Fitting an antibody to a Rieske domain

The surface this antibody Fv covers is mostly loops, with a few strand residues, and it mixes hydrophobic side chains with arginines and glutamates. It belongs to the target, a Rieske domain-containing protein from Bacilli.

Target sequence: MTKIFATKKSKLIPRVGRLITVDGKNIAIFQTTSGSIHALADYCPLTEAPILEGIVSGDFLYEPMREYKISLVTGEIQEPDEGQVTVYPVELSGEDIYLEV

Starting antibody: VH: EVQLVESGAEVKKPGSSVKVSCKASGDTYNILGISWVRQAPGQGLEWMGGIITVLGFTNYAQKFQGRVTITADESTSTAYMELSSLRSEDTAVYYCARGGFRGGEEIYFSFLFNVWGQGTTVTVSS VL: QSALTQPASVSGSLGQSVTISCTGSSSNIGYYGYVSWYQQHPGKAPNLMIYDTARRPGVSNRFSGSKSGNTASLTISGLQAEDEADYYCSSRTEDNTAVFGGGTKLTVL

A model of the two together, with the target as the first chain:
Amino acid sequence: MTKIFATKKSKLIPRVGRLITVDGKNIAIFQTTSGSIHALADYCPLTEAPILEGIVSGDFLYEPMREYKISLVTGEIQEPDEGQVTVYPVELSGEDIYLEV
Amino acid sequence: EVQLVESGAEVKKPGSSVKVSCKASGDTYNILGISWVRQAPGQGLEWMGGIITVLGFTNYAQKFQGRVTITADESTSTAYMELSSLRSEDTAVYYCARGGFRGGEEIYFSFLFNVWGQGTTVTVSS
Amino acid sequence: QSALTQPASVSGSLGQSVTISCTGSSSNIGYYGYVSWYQQHPGKAPNLMIYDTARRPGVSNRFSGSKSGNTASLTISGLQAEDEADYYCSSRTEDNTAVFGGGTKLTVL
Repeated sequence: MTKIFATKKSKLIPRVGRLITVDGKNIAIFQTTSGSIHALADYCPLTEAPILEGIVSGDFLYEPMREYKISLVTGEIQEPDEGQVTVYPVELSGEDIYLEV
Repeated sequence: EVQLVESGAEVKKPGSSVKVSCKASGDTYNILGISWVRQAPGQGLEWMGGIITVLGFTNYAQKFQGRVTITADESTSTAYMELSSLRSEDTAVYYCARGGFRGGEEIYFSFLFNVWGQGTTVTVSS
Repeated sequence: QSALTQPASVSGSLGQSVTISCTGSSSNIGYYGYVSWYQQHPGKAPNLMIYDTARRPGVSNRFSGSKSGNTASLTISGLQAEDEADYYCSSRTEDNTAVFGGGTKLTVL
């Protein structure tokens, strides 16, 4: 398990996804209006396409093609649909955001 | 499911203004990015502009800069497009469409329009 | 004058394949690399079919998208009567605006 610097908190805008690439993996980072920070693989198995430009509402992300509802906390695609998006643990140290990849 | 429902047809005189509404229904938390696209009779699709509602961030096509104003009211889940100084060439169907957006060095619109309104016919005649 | 060029019309017989091209420039397709395809039946709003090369879930696998350089292509195989529609490509510009192609009317013979 490797802890890697991703970005600064000041670079995040609530509800607006930010892309980073770590070890060749595209990871979408989201901040909710409550201030929680989540990192997910930028890929939805149901669409086979990125999720970065999806709509954040509460602790959920609605992906760009069909608005499949994805939990930002667990990566689970919500019923009636099925699937999983990889979630990466996030650590905030001051203004620095680290991911466990 | 999310639906976008637009206001009814309008008949306008040259020189006047029109304001079309676009109300999101279903999961109302999903109105964050709305674009307006028009289509004149027998013609293609033309993007006019869009808004990222949570940010109040707007951008307009150069052709419409100065004549179009796009706004939103999150409390009613409704976006608006107002086009002023109407001419006969503005006769068209006006669609609202939902897309997302992303961060980076700047805020970028997603022009992936996954949900569309039914269209509002605006006729400009004297 | 669209910044994305499509043929005005294409036609094909039932069961055949057609390809619709969408040619842009380094300031749109070549810069951002993403092209979307929309189908529009008469009197209806456009419907998203393809984002870049990924089909929107629920869209028939007879529809496929590809891209090379500044040109994207939509291929429709096994043509059916209901495929008769207008088809539009779309891309983002470097000015953070959208552009649509001029549209292609597909006639199924």

Antibody residues carry H: for the heavy chain or L: for the light, target residues carry no prefix, and numbering is sequential along each chain. Every structure and outcome here is a computer prediction, with no laboratory measurement. Each mutant is compared with its parent, the best design so far.

The first mutant has leucine in place of H:Arg98 and asparagine in place of H:Arg102, both in CDR-H3. The former arginine meets Ile55 and forms a salt bridge with Glu67; the latter lies against Leu52 and Glu53. The pair makes predicted binding much weaker, and no reliable complex emerges. Losing positive charge beside two glutamates is a plausible cause.

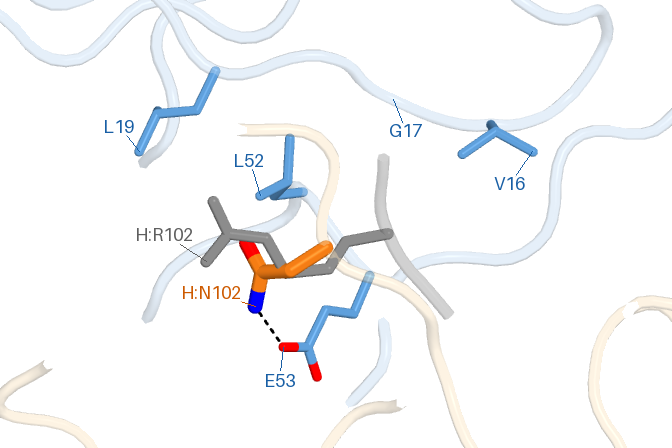
Asparagine (orange) in place of H:Arg102 (gray), with target residues including Leu52 and Glu53 in blue. Here and below, any dashes link polar atoms that lie close in one sampled model; the text goes by what most predictions agree on, which may be fewer bonds.

Next come lysine in place of H:Arg102 and leucine in place of H:Tyr29, a CDR-H1 residue touching Ser57. Binding is expected to decrease. Lysine keeps the arginine's neighbours, but leucine finds no steady partner, and H:Gly104 loses its hydrogen bond to Arg18. Either loss could be responsible.

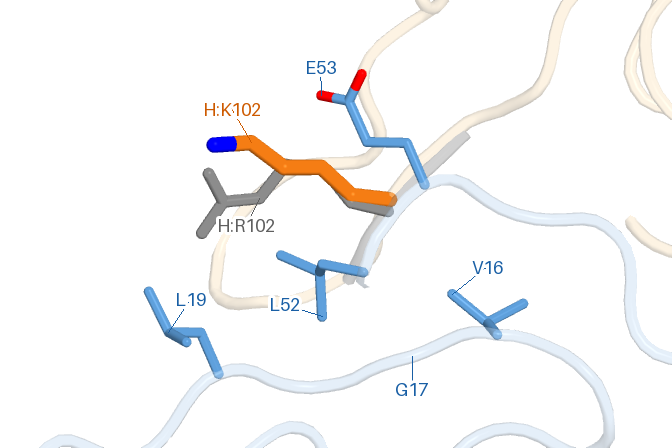
Lysine in place of H:Arg102, near Leu52 and Glu53.

Now consider isoleucine in place of H:Phe111, which has no steady contact, and tyrosine in place of H:Val115, which grazes Glu67. This CDR-H3 mutant is predicted to gain affinity and becomes the parent. The tyrosine rests against Glu67 and hydrogen-bonds to the Arg66 backbone, while the isoleucine only brushes Glu53. Tyrosine's reach and hydroxyl may help, though neither mutation is tested alone.

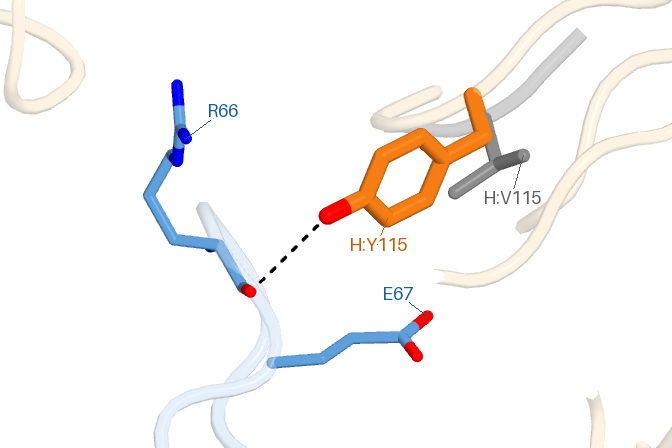
Tyrosine in place of H:Val115, with Arg66 and Glu67.

In the same loop, take valine in place of H:Ile107 and methionine in place of H:Asn114. The isoleucine skims Ile13 and Val16; the asparagine touches Met65 and hydrogen-bonds to Glu67 and the Pro64 backbone. Computed binding strength shrinks sharply. The antibody shifts, valine has no steady contact, and methionine merely grazes Pro64. Its inability to replace the amide's hydrogen bonds probably contributes.

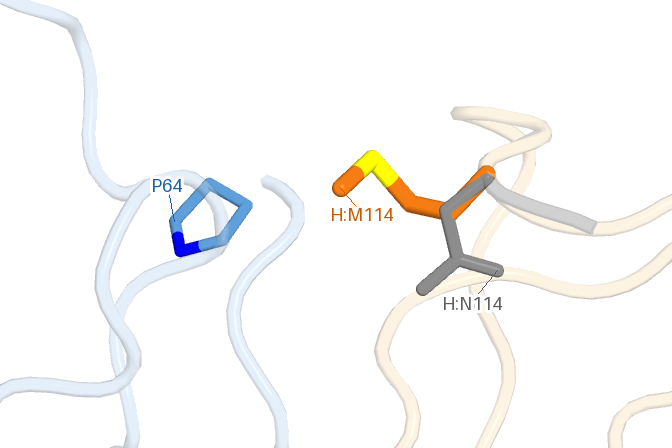
Methionine in place of H:Asn114 near Pro64, with the parent superimposed on the mutant.

Methionine in place of H:Asn114 is also paired with aspartate in place of H:Tyr115, the neighbour of Arg66 and Glu67. Versus the parent, this mutant is modelled to bind far worse. It cannot be placed reliably, perhaps because it both removes the amide and sets a negative charge near Glu67.

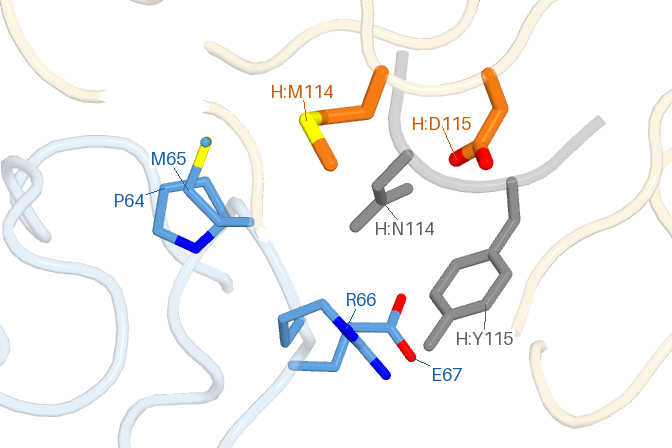
Methionine in place of H:Asn114 and aspartate in place of H:Tyr115, with Pro64 through Glu67.

Another mutant has glutamate in place of H:Gly103, whose backbone bonds to that of Gly17, and lysine in place of L:Arg56, a CDR-L2 residue that bonds to the Met65 backbone and lies along Arg66. Together they make predicted binding much weaker. The antibody moves, and both new residues make only glancing contacts. A carboxylate may sit poorly beside hydrophobic Ile13 and Val16, and lysine does not reproduce the arginine's bond.

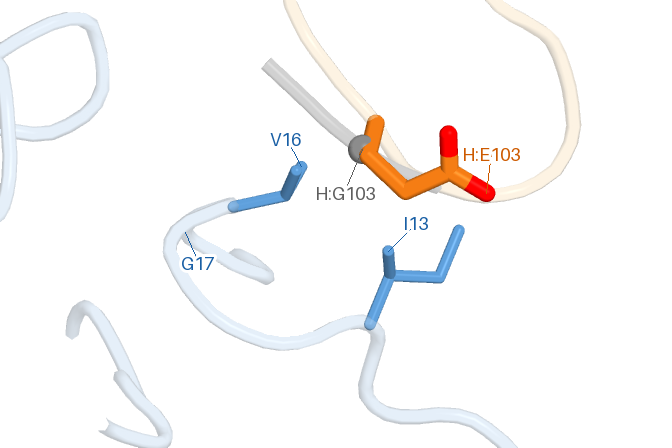
Glutamate in place of H:Gly103, with Ile13, Val16 and Gly17.

Tyrosine in place of H:Gly100, which brushes Glu53, comes with phenylalanine in place of L:Tyr51, a framework residue against Met65. Binding is expected to decrease greatly. With no dependable structure, crowding in CDR-H3 and the missing light-chain hydroxyl both remain possible explanations.

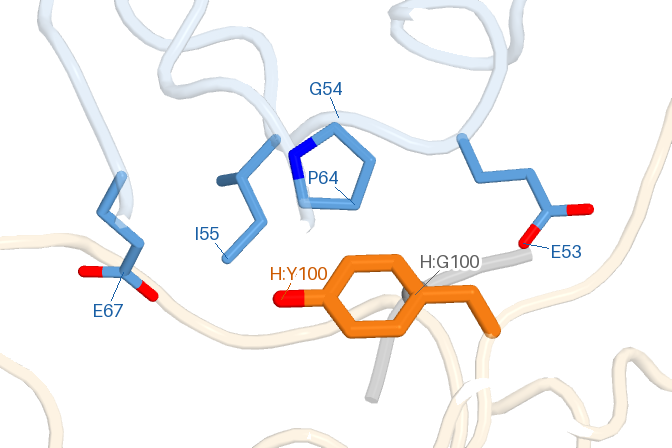
Tyrosine in place of H:Gly100, with Glu53, Ile55 and Pro64.

Leucine in place of H:Gly103, the partner of Gly17, is combined with lysine in place of H:Tyr29. In this parent the tyrosine touches Ile55, Ser57 and Tyr62 and hydrogen-bonds to Glu67. The mutant is predicted to lose affinity. Leucine settles against Ile13 and Val16, but lysine holds nothing steadily, suggesting that the lost ring outweighs any new packing.

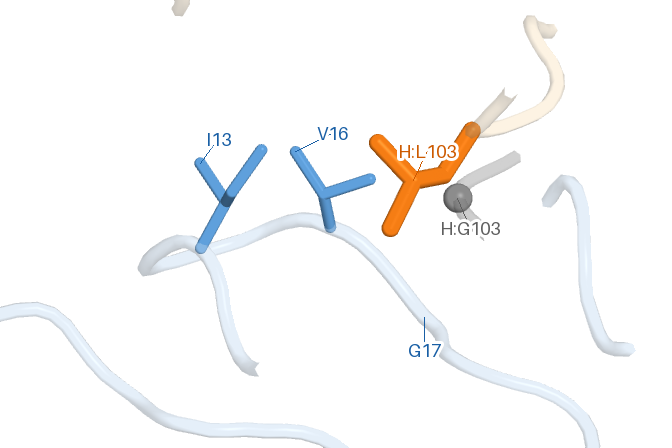
Leucine in place of H:Gly103, with Ile13, Val16 and Gly17.

Next are glycine in place of H:Phe101, which rests on Val16, and valine in place of L:Ala54, which lightly meets Thr47, Glu48, Ala49 and Met65. Modelled binding strength falls steeply, leaving no trustworthy arrangement. Glycine removes a hydrophobic ring and may loosen CDR-H3, while valine may crowd CDR-L2.

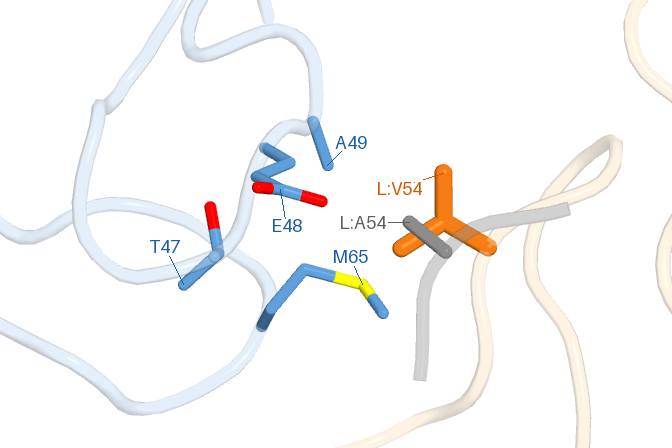
Valine in place of L:Ala54, with Thr47, Glu48, Ala49 and Met65.

Isoleucine in place of H:Leu112, which contacts Pro64 and Met65, accompanies serine in place of L:Arg55, which skims Thr47 and Met65. The mutant is predicted to bind about as well as the parent, which is retained. Isoleucine keeps the Pro64 contact and serine the same light touches, so both positions seem to allow some variation.

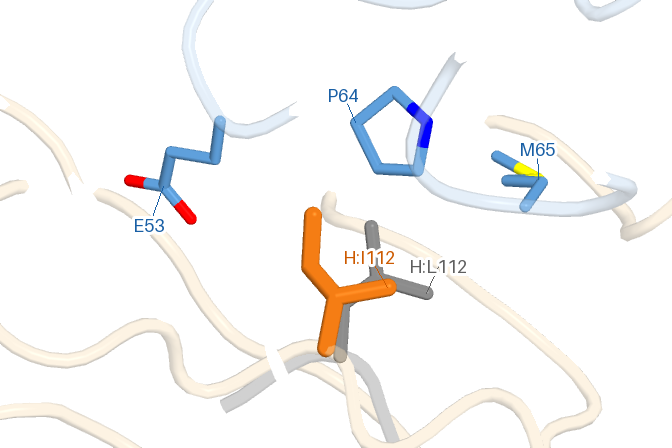
Isoleucine in place of H:Leu112, with Glu53, Pro64 and Met65.

Leucine in place of H:Gly103 returns, now with serine in place of L:Pro57. This CDR-L2 proline touches Thr47, Met65 and Tyr68 and makes a backbone hydrogen bond to Arg66. The pair makes predicted binding stronger, and the mutant becomes the parent. The antibody repositions: leucine lies against Arg18 and pairs backbones with Leu19, while serine pairs backbones with Met65. CDR-H2 reaches Ile13, and H:Tyr29 leaves Ser57 and Tyr62. Unlike proline, serine has a backbone NH to donate, which may favor this arrangement, but the gain belongs to the pair.

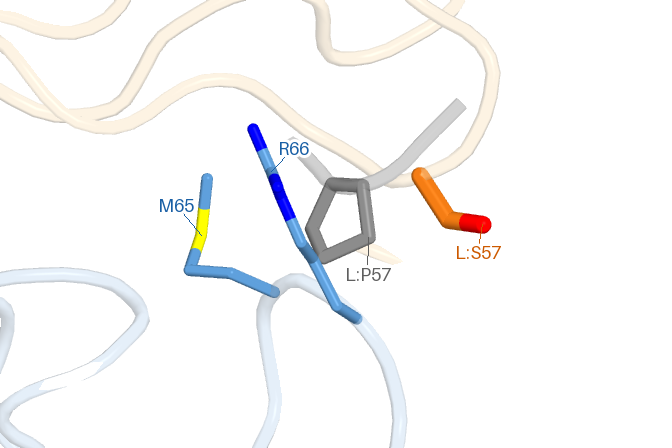
Serine in place of L:Pro57 near Met65 and Arg66, with the earlier antibody superimposed.

Now take lysine in place of H:Gly104, whose backbone bonds to Arg18, and valine in place of L:Asn96, a CDR-L3 residue without steady contact. Binding is expected to decrease. Lysine keeps the bond and adds contact with Leu19, and valine stays clear of the target, so the contacts do not explain the loss.

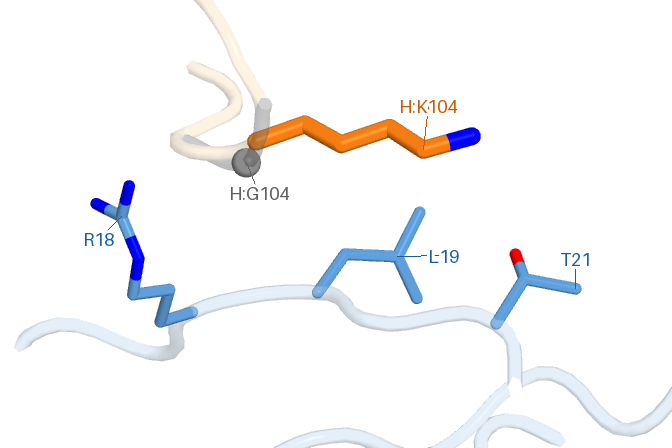
Lysine in place of H:Gly104, with Arg18, Leu19 and Thr21.

Asparagine in place of the same H:Gly104 is joined by arginine in place of H:Phe101, which now touches Val16 and bonds through its backbone to Glu53. The mutant is predicted to lose much of its affinity, and its placement is uncertain. Both mutants lacking this phenylalanine fare badly, hinting that Val16 prefers a hydrophobic partner, although each carries a second mutation.

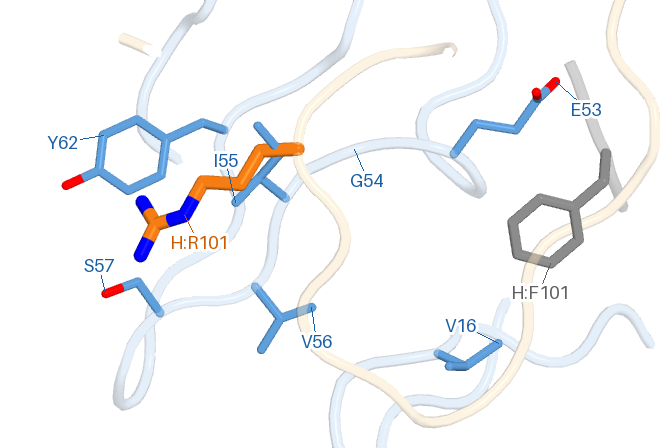
Arginine in place of H:Phe101, overlaid on the parent complex near Val16, Glu53 and Ile55.

In the light chain, consider isoleucine in place of L:Tyr51, which covers Pro50 and Met65, and tryptophan in place of L:Ser57, the partner of Met65 and Arg66. Computed binding strength shrinks greatly. Tryptophan preserves the serine's contacts, but isoleucine misses Pro50, and CDR-H3 contacts around Glu53 rearrange. The lost tyrosine ring may matter, as may tryptophan's bulk.

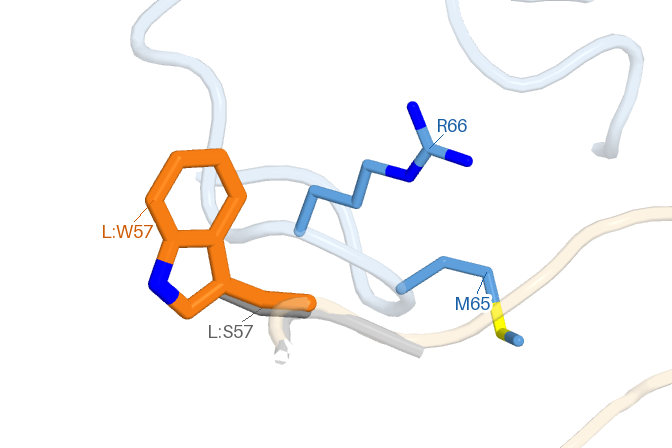
Tryptophan in place of L:Ser57, with Met65 and Arg66.

Aspartate in place of L:Ser57 comes with tyrosine in place of H:Leu112, which sits among Glu53, Pro64 and Met65. Versus the parent, this mutant is modelled to bind far worse. Tyrosine retains only Pro64, aspartate loses the Met65 backbone bond, and CDR-H3 gives up hydrogen bonds to Glu53 and a salt bridge to Asp42. The ring may be too large for a site that accepts leucine or isoleucine.

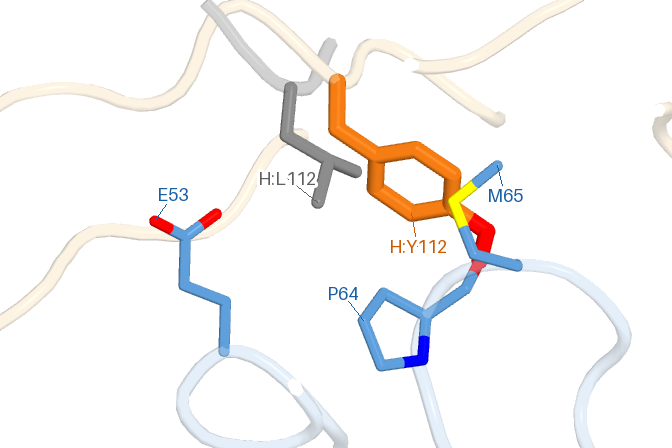
Tyrosine in place of H:Leu112, with Glu53, Pro64 and Met65.

Serine in place of H:Tyr108, which has no steady contact, is paired with valine in place of H:Tyr115, which now hydrogen-bonds to Glu67. These mutations make predicted binding stronger and are kept. Neither new residue steadily touches the target. Elsewhere H:Ile31 gains Arg15, L:Tyr34 gains Pro50 and L:Ala54 gains Thr47, while backbone bonds to Glu53 disappear. The effect appears indirect, and tyrosine at H:115 is dispensable in this setting.

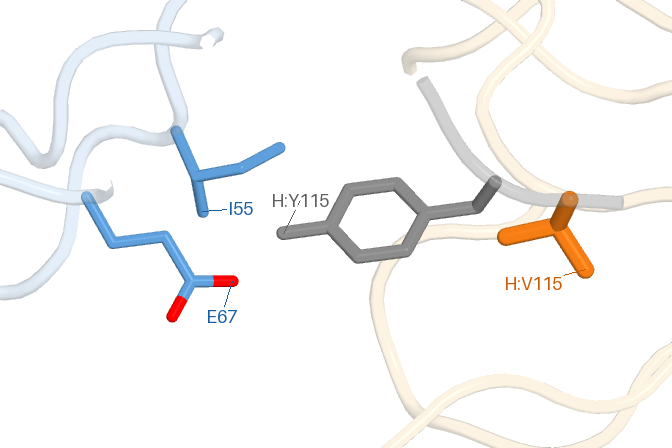
Valine in place of H:Tyr115, with Ile55 and Glu67.

This mutant is the best overall, with a confidently modelled interface and far better predicted binding than the start. It carries H:Leu103, H:Ser108, H:Ile111 and L:Ser57, with the original H:Val115 restored.

Final antibody: VH: EVQLVESGAEVKKPGSSVKVSCKASGDTYNILGISWVRQAPGQGLEWMGGIITVLGFTNYAQKFQGRVTITADESTSTAYMELSSLRSEDTAVYYCARGGFRLGEEISFSILFNVWGQGTTVTVSS VL: QSALTQPASVSGSLGQSVTISCTGSSSNIGYYGYVSWYQQHPGKAPNLMIYDTARRSGVSNRFSGSKSGNTASLTISGLQAEDEADYYCSSRTEDNTAVFGGGTKLTVL

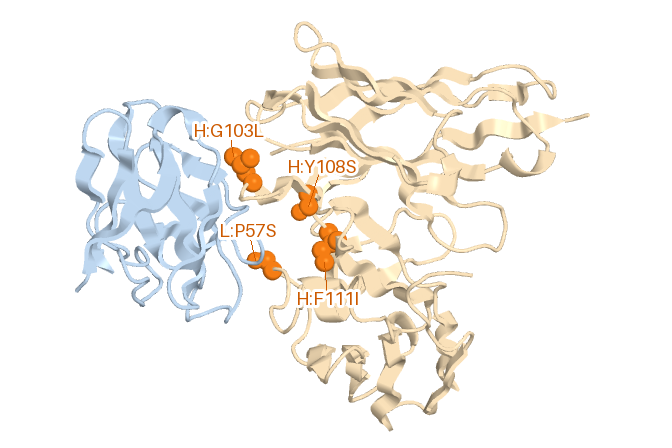
The whole final complex, with the target pale blue, the antibody pale orange and side chains that differ from the start as orange spheres.

The predictions favor a binder that holds the stretch from Ile13 to Leu19 through hydrophobic side chains and backbone hydrogen bonds. H:Ile31, H:Leu55 and H:Phe101 cover Ile13, Arg15 and Val16, while the backbones of H:Leu103 and H:Gly104 bond to Leu19 and Arg18. Nearby, H:Arg102 meets Leu52 and H:Ser110 bonds to Glu53. Around Pro50, Pro64 and Met65, they favor tyrosine at L:51, a small residue at L:54, serine at L:57 and a branched aliphatic side chain at H:112.

Because the mutations come in pairs, individual warnings are tentative. The predictions discourage removing the rings of H:Phe101 and L:Tyr51, replacing polar H:Arg98 or H:Asn114 with hydrophobic residues, enlarging H:Gly100 or H:Gly104, and placing acidic side chains at H:103, H:115 or L:57.